Interviewer: This site on a DUF177 domain-containing protein from Acholeplasmataceae mixes greasy helical surfaces with acidic loops. How can a nanobody cover the first while accommodating the second?

The target sequence is: MKIETKLLESKTLIDNPIDLNYLINDAADIISLNDVNVKGTIYRKYDEVTFNLTVTLDVVQKCTYTLKPVTYPLTFDTEILFSNDLETYDYVPTDIIDLDEVIFAEILLHKEVNVYHESANPSDFQDPKETHPAFKSLKEKYKD

The starting nanobody is: EVQLVESGGGLVQAGGSLRLSCVASGITEPSIQMAWYRQPPGNERDWVATIIFDYTKYADSVKGRFTVSRDNAKNTLYLQMNSLEPEDTATYYCWDYDYNIWGQGTLVTVSS

Modelled complex:
Amino acid sequence: MKIETKLLESKTLIDNPIDLNYLINDAADIISLNDVNVKGTIYRKYDEVTFNLTVTLDVVQKCTYTLKPVTYPLTFDTEILFSNDLETYDYVPTDIIDLDEVIFAEILLHKEVNVYHESANPSDFQDPKETHPAFKSLKEKYKD
Amino acid sequence: EVQLVESGGGLVQAGGSLRLSCVASGITEPSIQMAWYRQPPGNERDWVATIIFDYTKYADSVKGRFTVSRDNAKNTLYLQMNSLEPEDTATYYCWDYDYNIWGQGTLVTVSS
């Protein structure tokens, strides 16, 4: 769903399911995103857009060692600011916001980096994908 | 067989600008998430900027000075660095989250 920022009202409520599986890249560790629901409010003030959302879904993700599917629930609240204010913004402003891509990006920032199938034995496999410091920083920033 | 190659580093005076490039080869479709990191001499690798699709995020130390972008047709990630400071001296690495791979790095030296 694409949003023209100039056409946004000052407040828009959303509470609906979305299908994000068409955005999944075969190289990525996500197999599927099931039952994605987005609830919250989109605010517009002049050239700023703020999203205040609760996202719920089930993530199906490749086990870090076996690549077998692991399903887990994910629920998070997020507040996203599109602004020209260099001290506060989360995203650079755009004339068109793709809500599907925004929510997918937020899921990537909140999902588990590594997941393990119950049959996995870490000692039998190569080193797992490391959590990079900046990846941790982004995840921690948005949790707070 | 996926590889990332950074380029565009070099020596620049404080207040100057550089544009770094990271070319991805061996990919079948554009990566969803890529990032720039830097490692100052003798220090740990620090996050600089991330791009997910066309949405960008920046470390506080570079906001307003650095811009990340990409050209999916060329499989190239860019970092435009303006108003460079001596503290920006580092080896800059691109990272592809989807494939979990790093480039070799490109050295940026900012002299006072």

Designer: It needs shape and polarity matched locally. All structures and binding outcomes here are computed, not measured. Numbering is sequential along each chain, without an antibody scheme.

Interviewer: What does Y55H+Y99D do?

Designer: It is disfavored by the calculation. In CDR2, histidine loses Tyr55's contact with target Phe82 and its hydrogen bond to the target's Asp98 backbone. In CDR3, aspartate gives up Tyr99's packing on target Ala27.

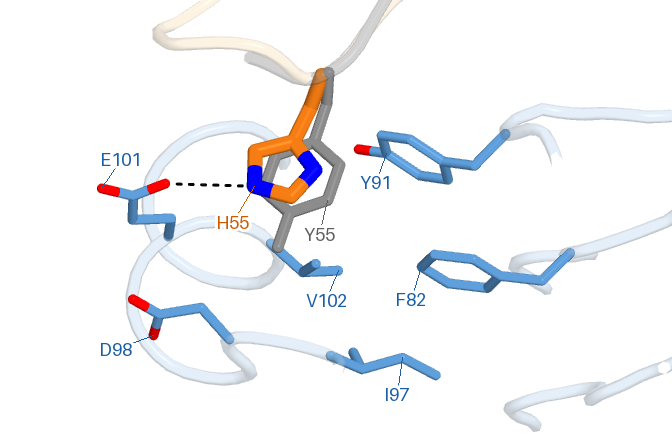
Y55H near target Phe82, Tyr91 and Asp98, with the old side chain gray, the new orange and target residues blue. Here and below, any dashes link polar atoms that lie close in one sampled model; the text follows the consensus of the predictions, so the two can differ.

Interviewer: And Q33W+I101K?

Designer: The pair is predicted to bind more tightly and becomes the working design. Gln33 in CDR1 only grazes the target, whereas tryptophan covers its Leu108, Leu109, Phe135 and Leu138. CDR3 position 101 makes no lasting contact either way. Burying that hydrophobic patch plausibly helps, though the pose also shifts and neither substitution is isolated.

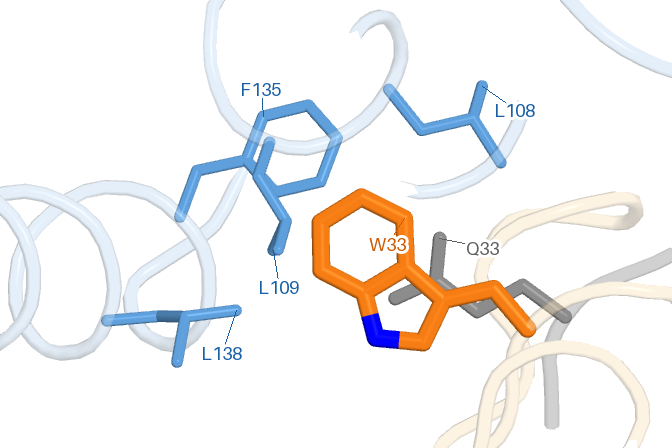
Q33W with target Leu108, Leu109, Phe135 and Leu138.

Interviewer: How does P30S+Y97T fare?

Designer: The calculation strongly disfavors it. Tyr97 in CDR3 lies against target Ala28, Leu108 and Lys111 and hydrogen-bonds to Asp29; threonine retains none of this, and the pose moves. CDR1 position 30 stays marginal.

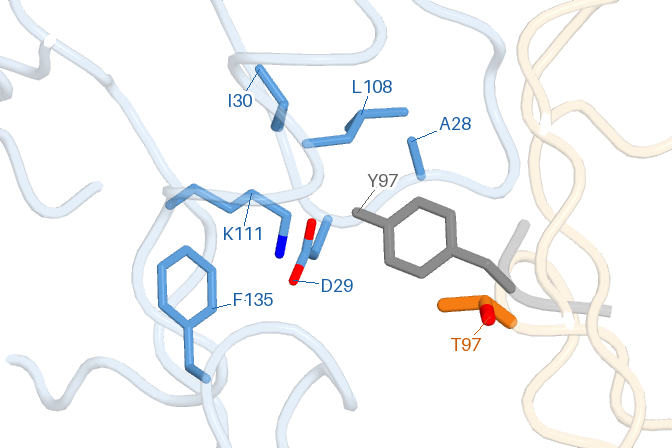
Y97T with target Ala28, Asp29, Leu108 and Lys111.

Interviewer: What about T50S+Y55E+N100T?

Designer: A much weaker binder is expected. No reliable pose emerges, so the new contacts are unknown. Thr50 in CDR2 and Asn100 in CDR3 are peripheral, but Tyr55 rests on target Phe82, Glu101 and Val102, where glutamate might bring repulsion.

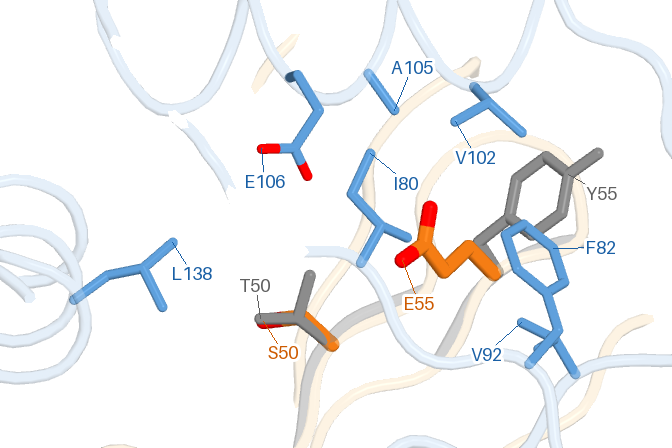
Y55E+T50S laid onto the earlier pose, with target Phe82, Val102, Glu106 and Leu138.

Interviewer: What happens with A59Y+Y97K?

Designer: It is predicted to destabilize the complex. Tyr59 gives CDR2 a new contact with target Lys141. Lys97 forms a salt bridge with target Asp29, but sits near the positive Lys111 and loses the ring's packing on Leu108, which may outweigh the gains.

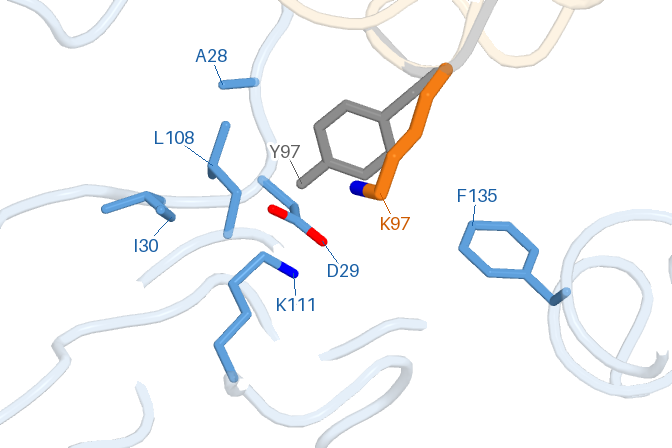
Y97K with target Asp29, Lys111 and Phe135.

Interviewer: And I52F+F53V+Y97W?

Designer: Predicted binding is far weaker, with no trustworthy pose. In the working design's CDR2, Ile52 meets target Ala105 and Leu109, while Phe53 meets Leu23, Glu101 and Phe104. Resizing both along with Tyr97 may spoil the fit.

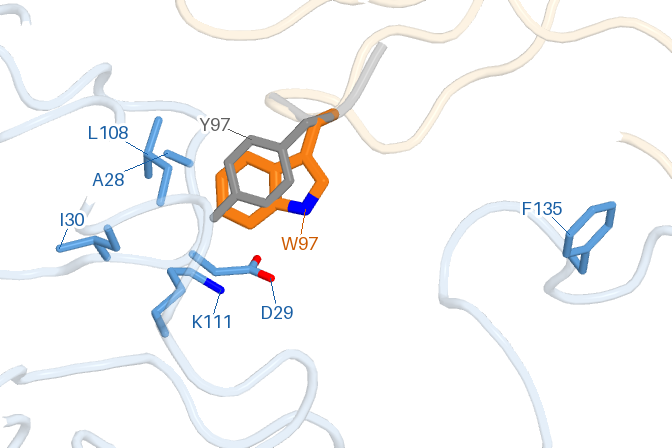
Y97W with target Asp29, Leu108 and Lys111.

Interviewer: How about W33R+Y55L?

Designer: This is expected to be a weaker binder. Arg33 keeps target Leu108 and Phe135 but loses Leu109 and Leu138, putting charge on a greasy patch. Leu55 still touches target Phe82 and Val102, without tyrosine's hydrogen bond. The pose shifts, further blurring the cause.

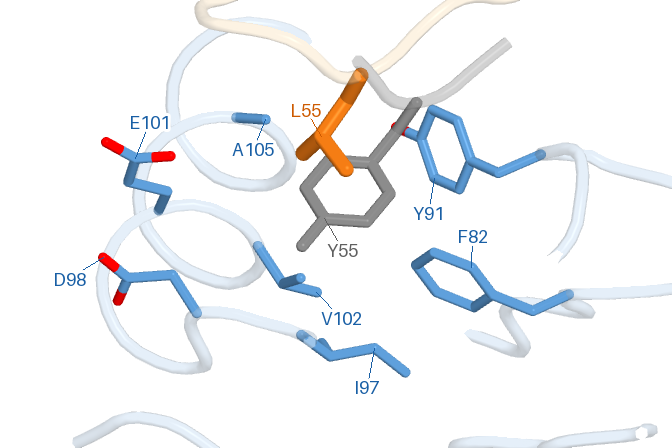
Y55L with target Phe82, Tyr91 and Val102.

Interviewer: What comes of D54G+T56I+Y58R in CDR2?

Designer: It is predicted to stabilize the complex and is carried forward. The old residues make little contact. Now Ile56 rests on target Tyr89 and pairs backbone to backbone with Asp90, while Arg58 also meets Tyr89 and hydrogen-bonds to the Leu86 and Tyr89 backbones. Gly54 hardly touches, but removes a negative charge near this acidic loop. Any of them could contribute.

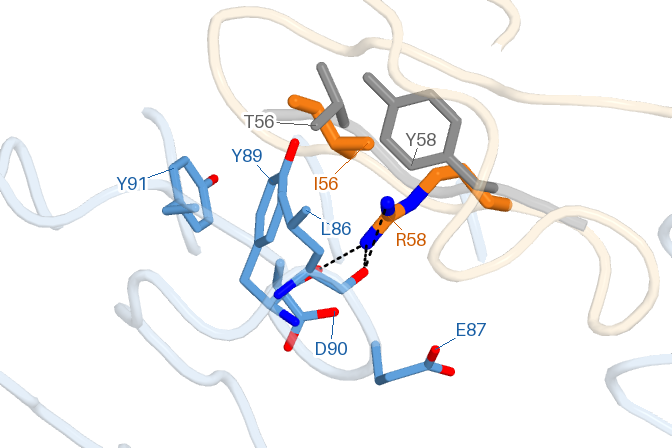
Y58R+T56I with target Leu86, Tyr89 and Asp90.

Interviewer: And I52V+F53Y?

Designer: This round is strongly disfavored by the calculation. The shorter Val52 loses target Leu109. Tyr53 keeps phenylalanine's contacts and adds a hydrogen bond to the target's Leu23 backbone, yet contacts with Ala134 and Phe135 disappear elsewhere. Small changes may disturb the wider fit.

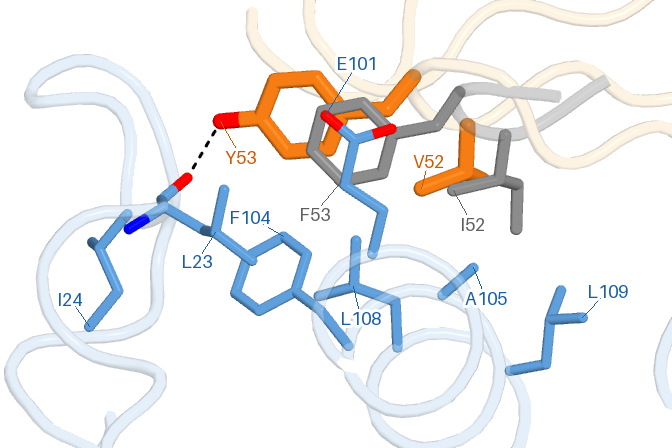
F53Y+I52V with target Leu23, Phe104, Ala105 and Leu109.

Interviewer: What does Y97D+Y99E do?

Designer: It is predicted to bind more weakly. Neither acid holds a contact, whereas Tyr97 engages target Asp29, Leu108, Lys111 and Phe135, and Tyr99 touches Ala27. Negative charge probably also suits this acidic neighborhood poorly.

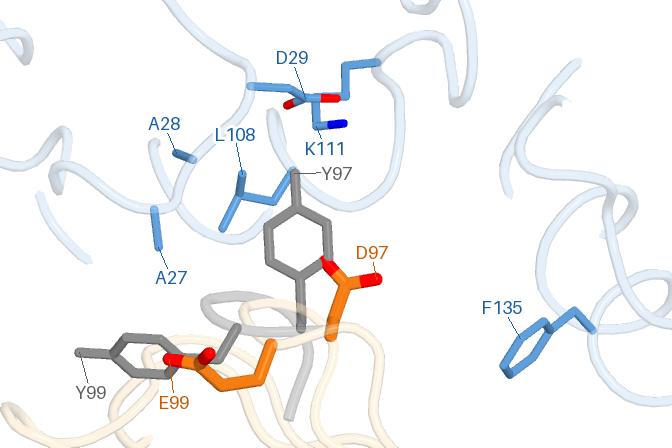
Y97D+Y99E with target Ala27, Asp29 and Lys111.

Interviewer: How does G54E+Y55L+K57H compare?

Designer: Predicted binding is essentially unchanged, so the working design stays. Glu54 makes no lasting contact, and Leu55 trades a hydrogen bond with target Glu106 for packing on Phe82 and Val102. His57 hydrogen-bonds to target Tyr91 and surrenders lysine's salt bridge to Asp90, but binder Arg58 and Lys63 take that up, perhaps compensating.

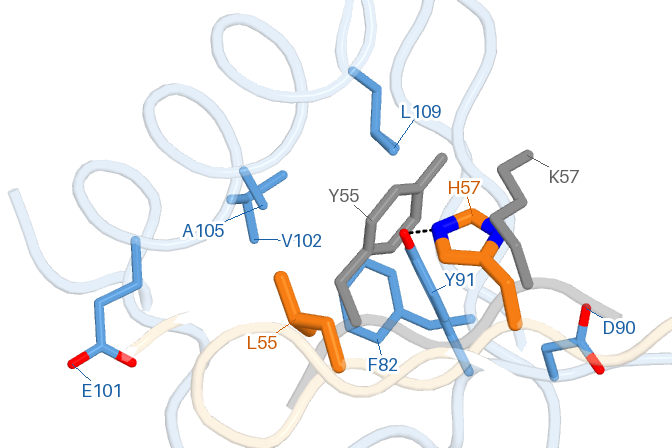
Y55L+K57H with target Phe82, Asp90 and Tyr91.

Interviewer: And I32L+Y99I+N100Y?

Designer: The calculation predicts substantial destabilization. In CDR1, leucine loses Ile32's contact with target Phe104, suggesting that branching matters. Ile99 loses target Ala27, and Tyr100 merely brushes Asp29. Binder Trp33 and Trp95 shed contacts too.

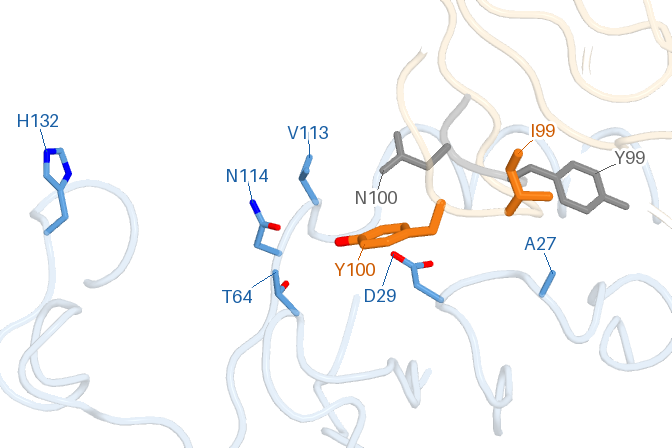
N100Y+Y99I with target Ala27, Asp29 and His132.

Interviewer: What about Y55L+D98N?

Designer: It is expected to be a stronger binder and becomes the working design. Leu55 keeps tyrosine's packing on target Asp90, Tyr91, Ala105 and Leu109, but loses Glu106. In CDR3, Asp98 hydrogen-bonds to target Asn25; asparagine instead bonds to the Asp26 and Ala28 backbones. A neutral hydrogen-bond donor plausibly suits that acidic stretch. Since Y55L also appears in rounds without gains, D98N is a tempting explanation, but it is never tested alone.

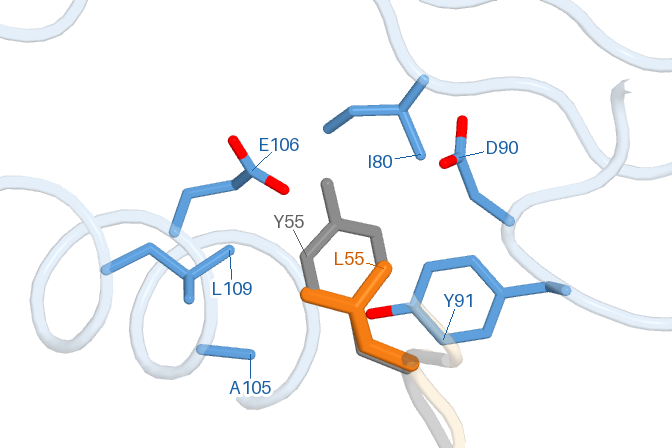
Y55L with target Asp90, Tyr91, Ala105 and Leu109.

Interviewer: How does I32H+R58Y+N100S fare?

Designer: It is predicted to bind much more weakly. His32 keeps target Asp26 but loses Phe104 and Leu108. Tyr58 still lies against target Tyr89 without arginine's backbone hydrogen bonds, and Ser100 loses asparagine's hold on Thr131 and His132.

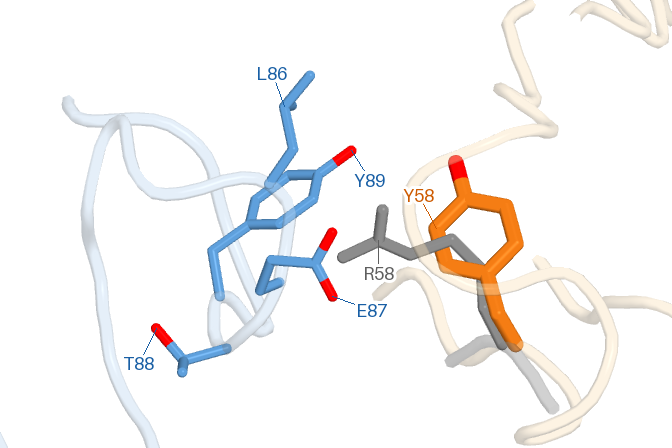
R58Y with target Leu86 and Tyr89.

Interviewer: And I32V+F53W+Y97F?

Designer: A far weaker binder is expected. Val32 no longer reaches target Phe104 or Leu108, although Trp53 keeps Glu101 and Phe104 and adds Leu23. Phe97 loses the hydrogen bond to target Asp29 and nearly all packing, suggesting that tyrosine's hydroxyl positions the ring.

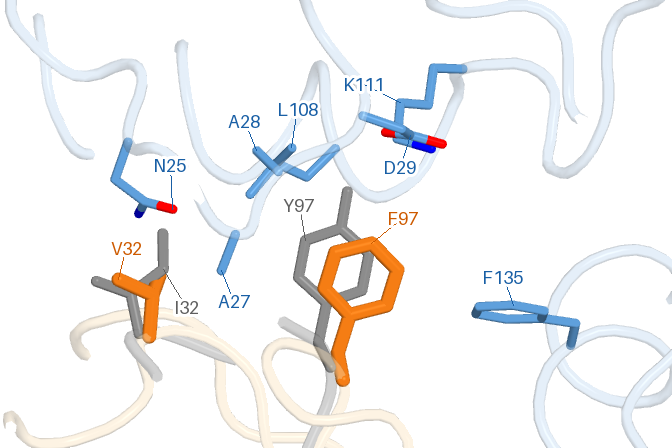
Y97F+I32V with target Asn25, Asp29, Leu108 and Lys111.

Interviewer: What does I32R+I52V do?

Designer: It is disfavored by the calculation. Arg32 retains only target Asp26, leaving Phe104 and Leu108. Val52 keeps isoleucine's partners this time, so lost hydrophobic packing at position 32 seems the likelier cause.

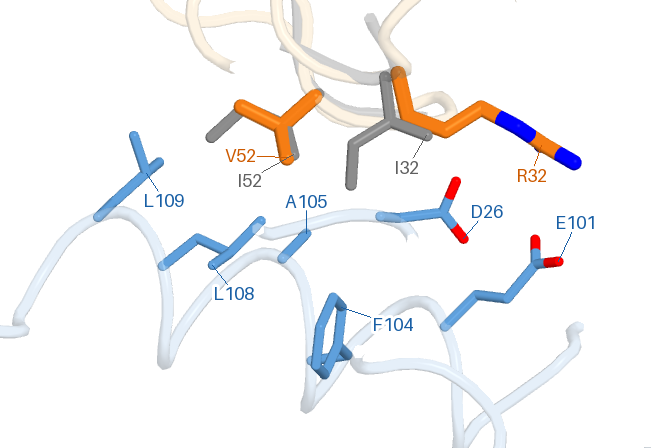
I52V+I32R with target Asp26, Phe104, Leu108 and Leu109.

Interviewer: Which design is best overall?

Designer: The one carrying Q33W+D54G+Y55L+T56I+Y58R+D98N+I101K. It has a confidently modelled interface and is predicted to bind far more tightly than the start.

Its sequence is: EVQLVESGGGLVQAGGSLRLSCVASGITEPSIWMAWYRQPPGNERDWVATIIFGLIKRADSVKGRFTVSRDNAKNTLYLQMNSLEPEDTATYYCWDYNYNKWGQGTLVTVSS

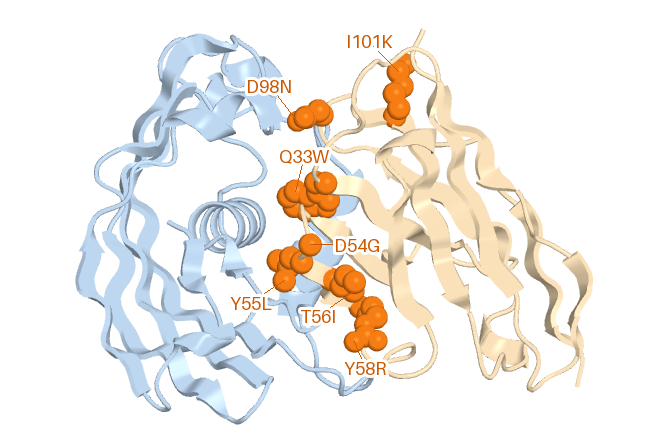
The final complex, with the target pale blue, the binder pale orange and side chains differing from the start as orange spheres.

Interviewer: What does this target want from a binder?

Designer: The predictions favor a hydrophobic center, with binder Trp33 over target Leu108, Leu109, Phe135 and Leu138, and Ile32, Ile52 and Phe53 along the helix bearing Phe104. Leucine suffices at binder position 55. At the target's Leu86 to Tyr91 loop, they favor Ile56 and Arg58, combining packing with backbone hydrogen bonds, beside Lys57's salt bridge. Near target Asp26 to Asp29, they favor Tyr97 with its hydroxyl and a neutral Asn98.

Because the substitutions come in groups, these preferences are inferences. The calculations argue against adding acids in CDR3, putting charge in the hydrophobic center, or replacing Ile32, Ile52, Phe53 or Tyr97, even with close relatives.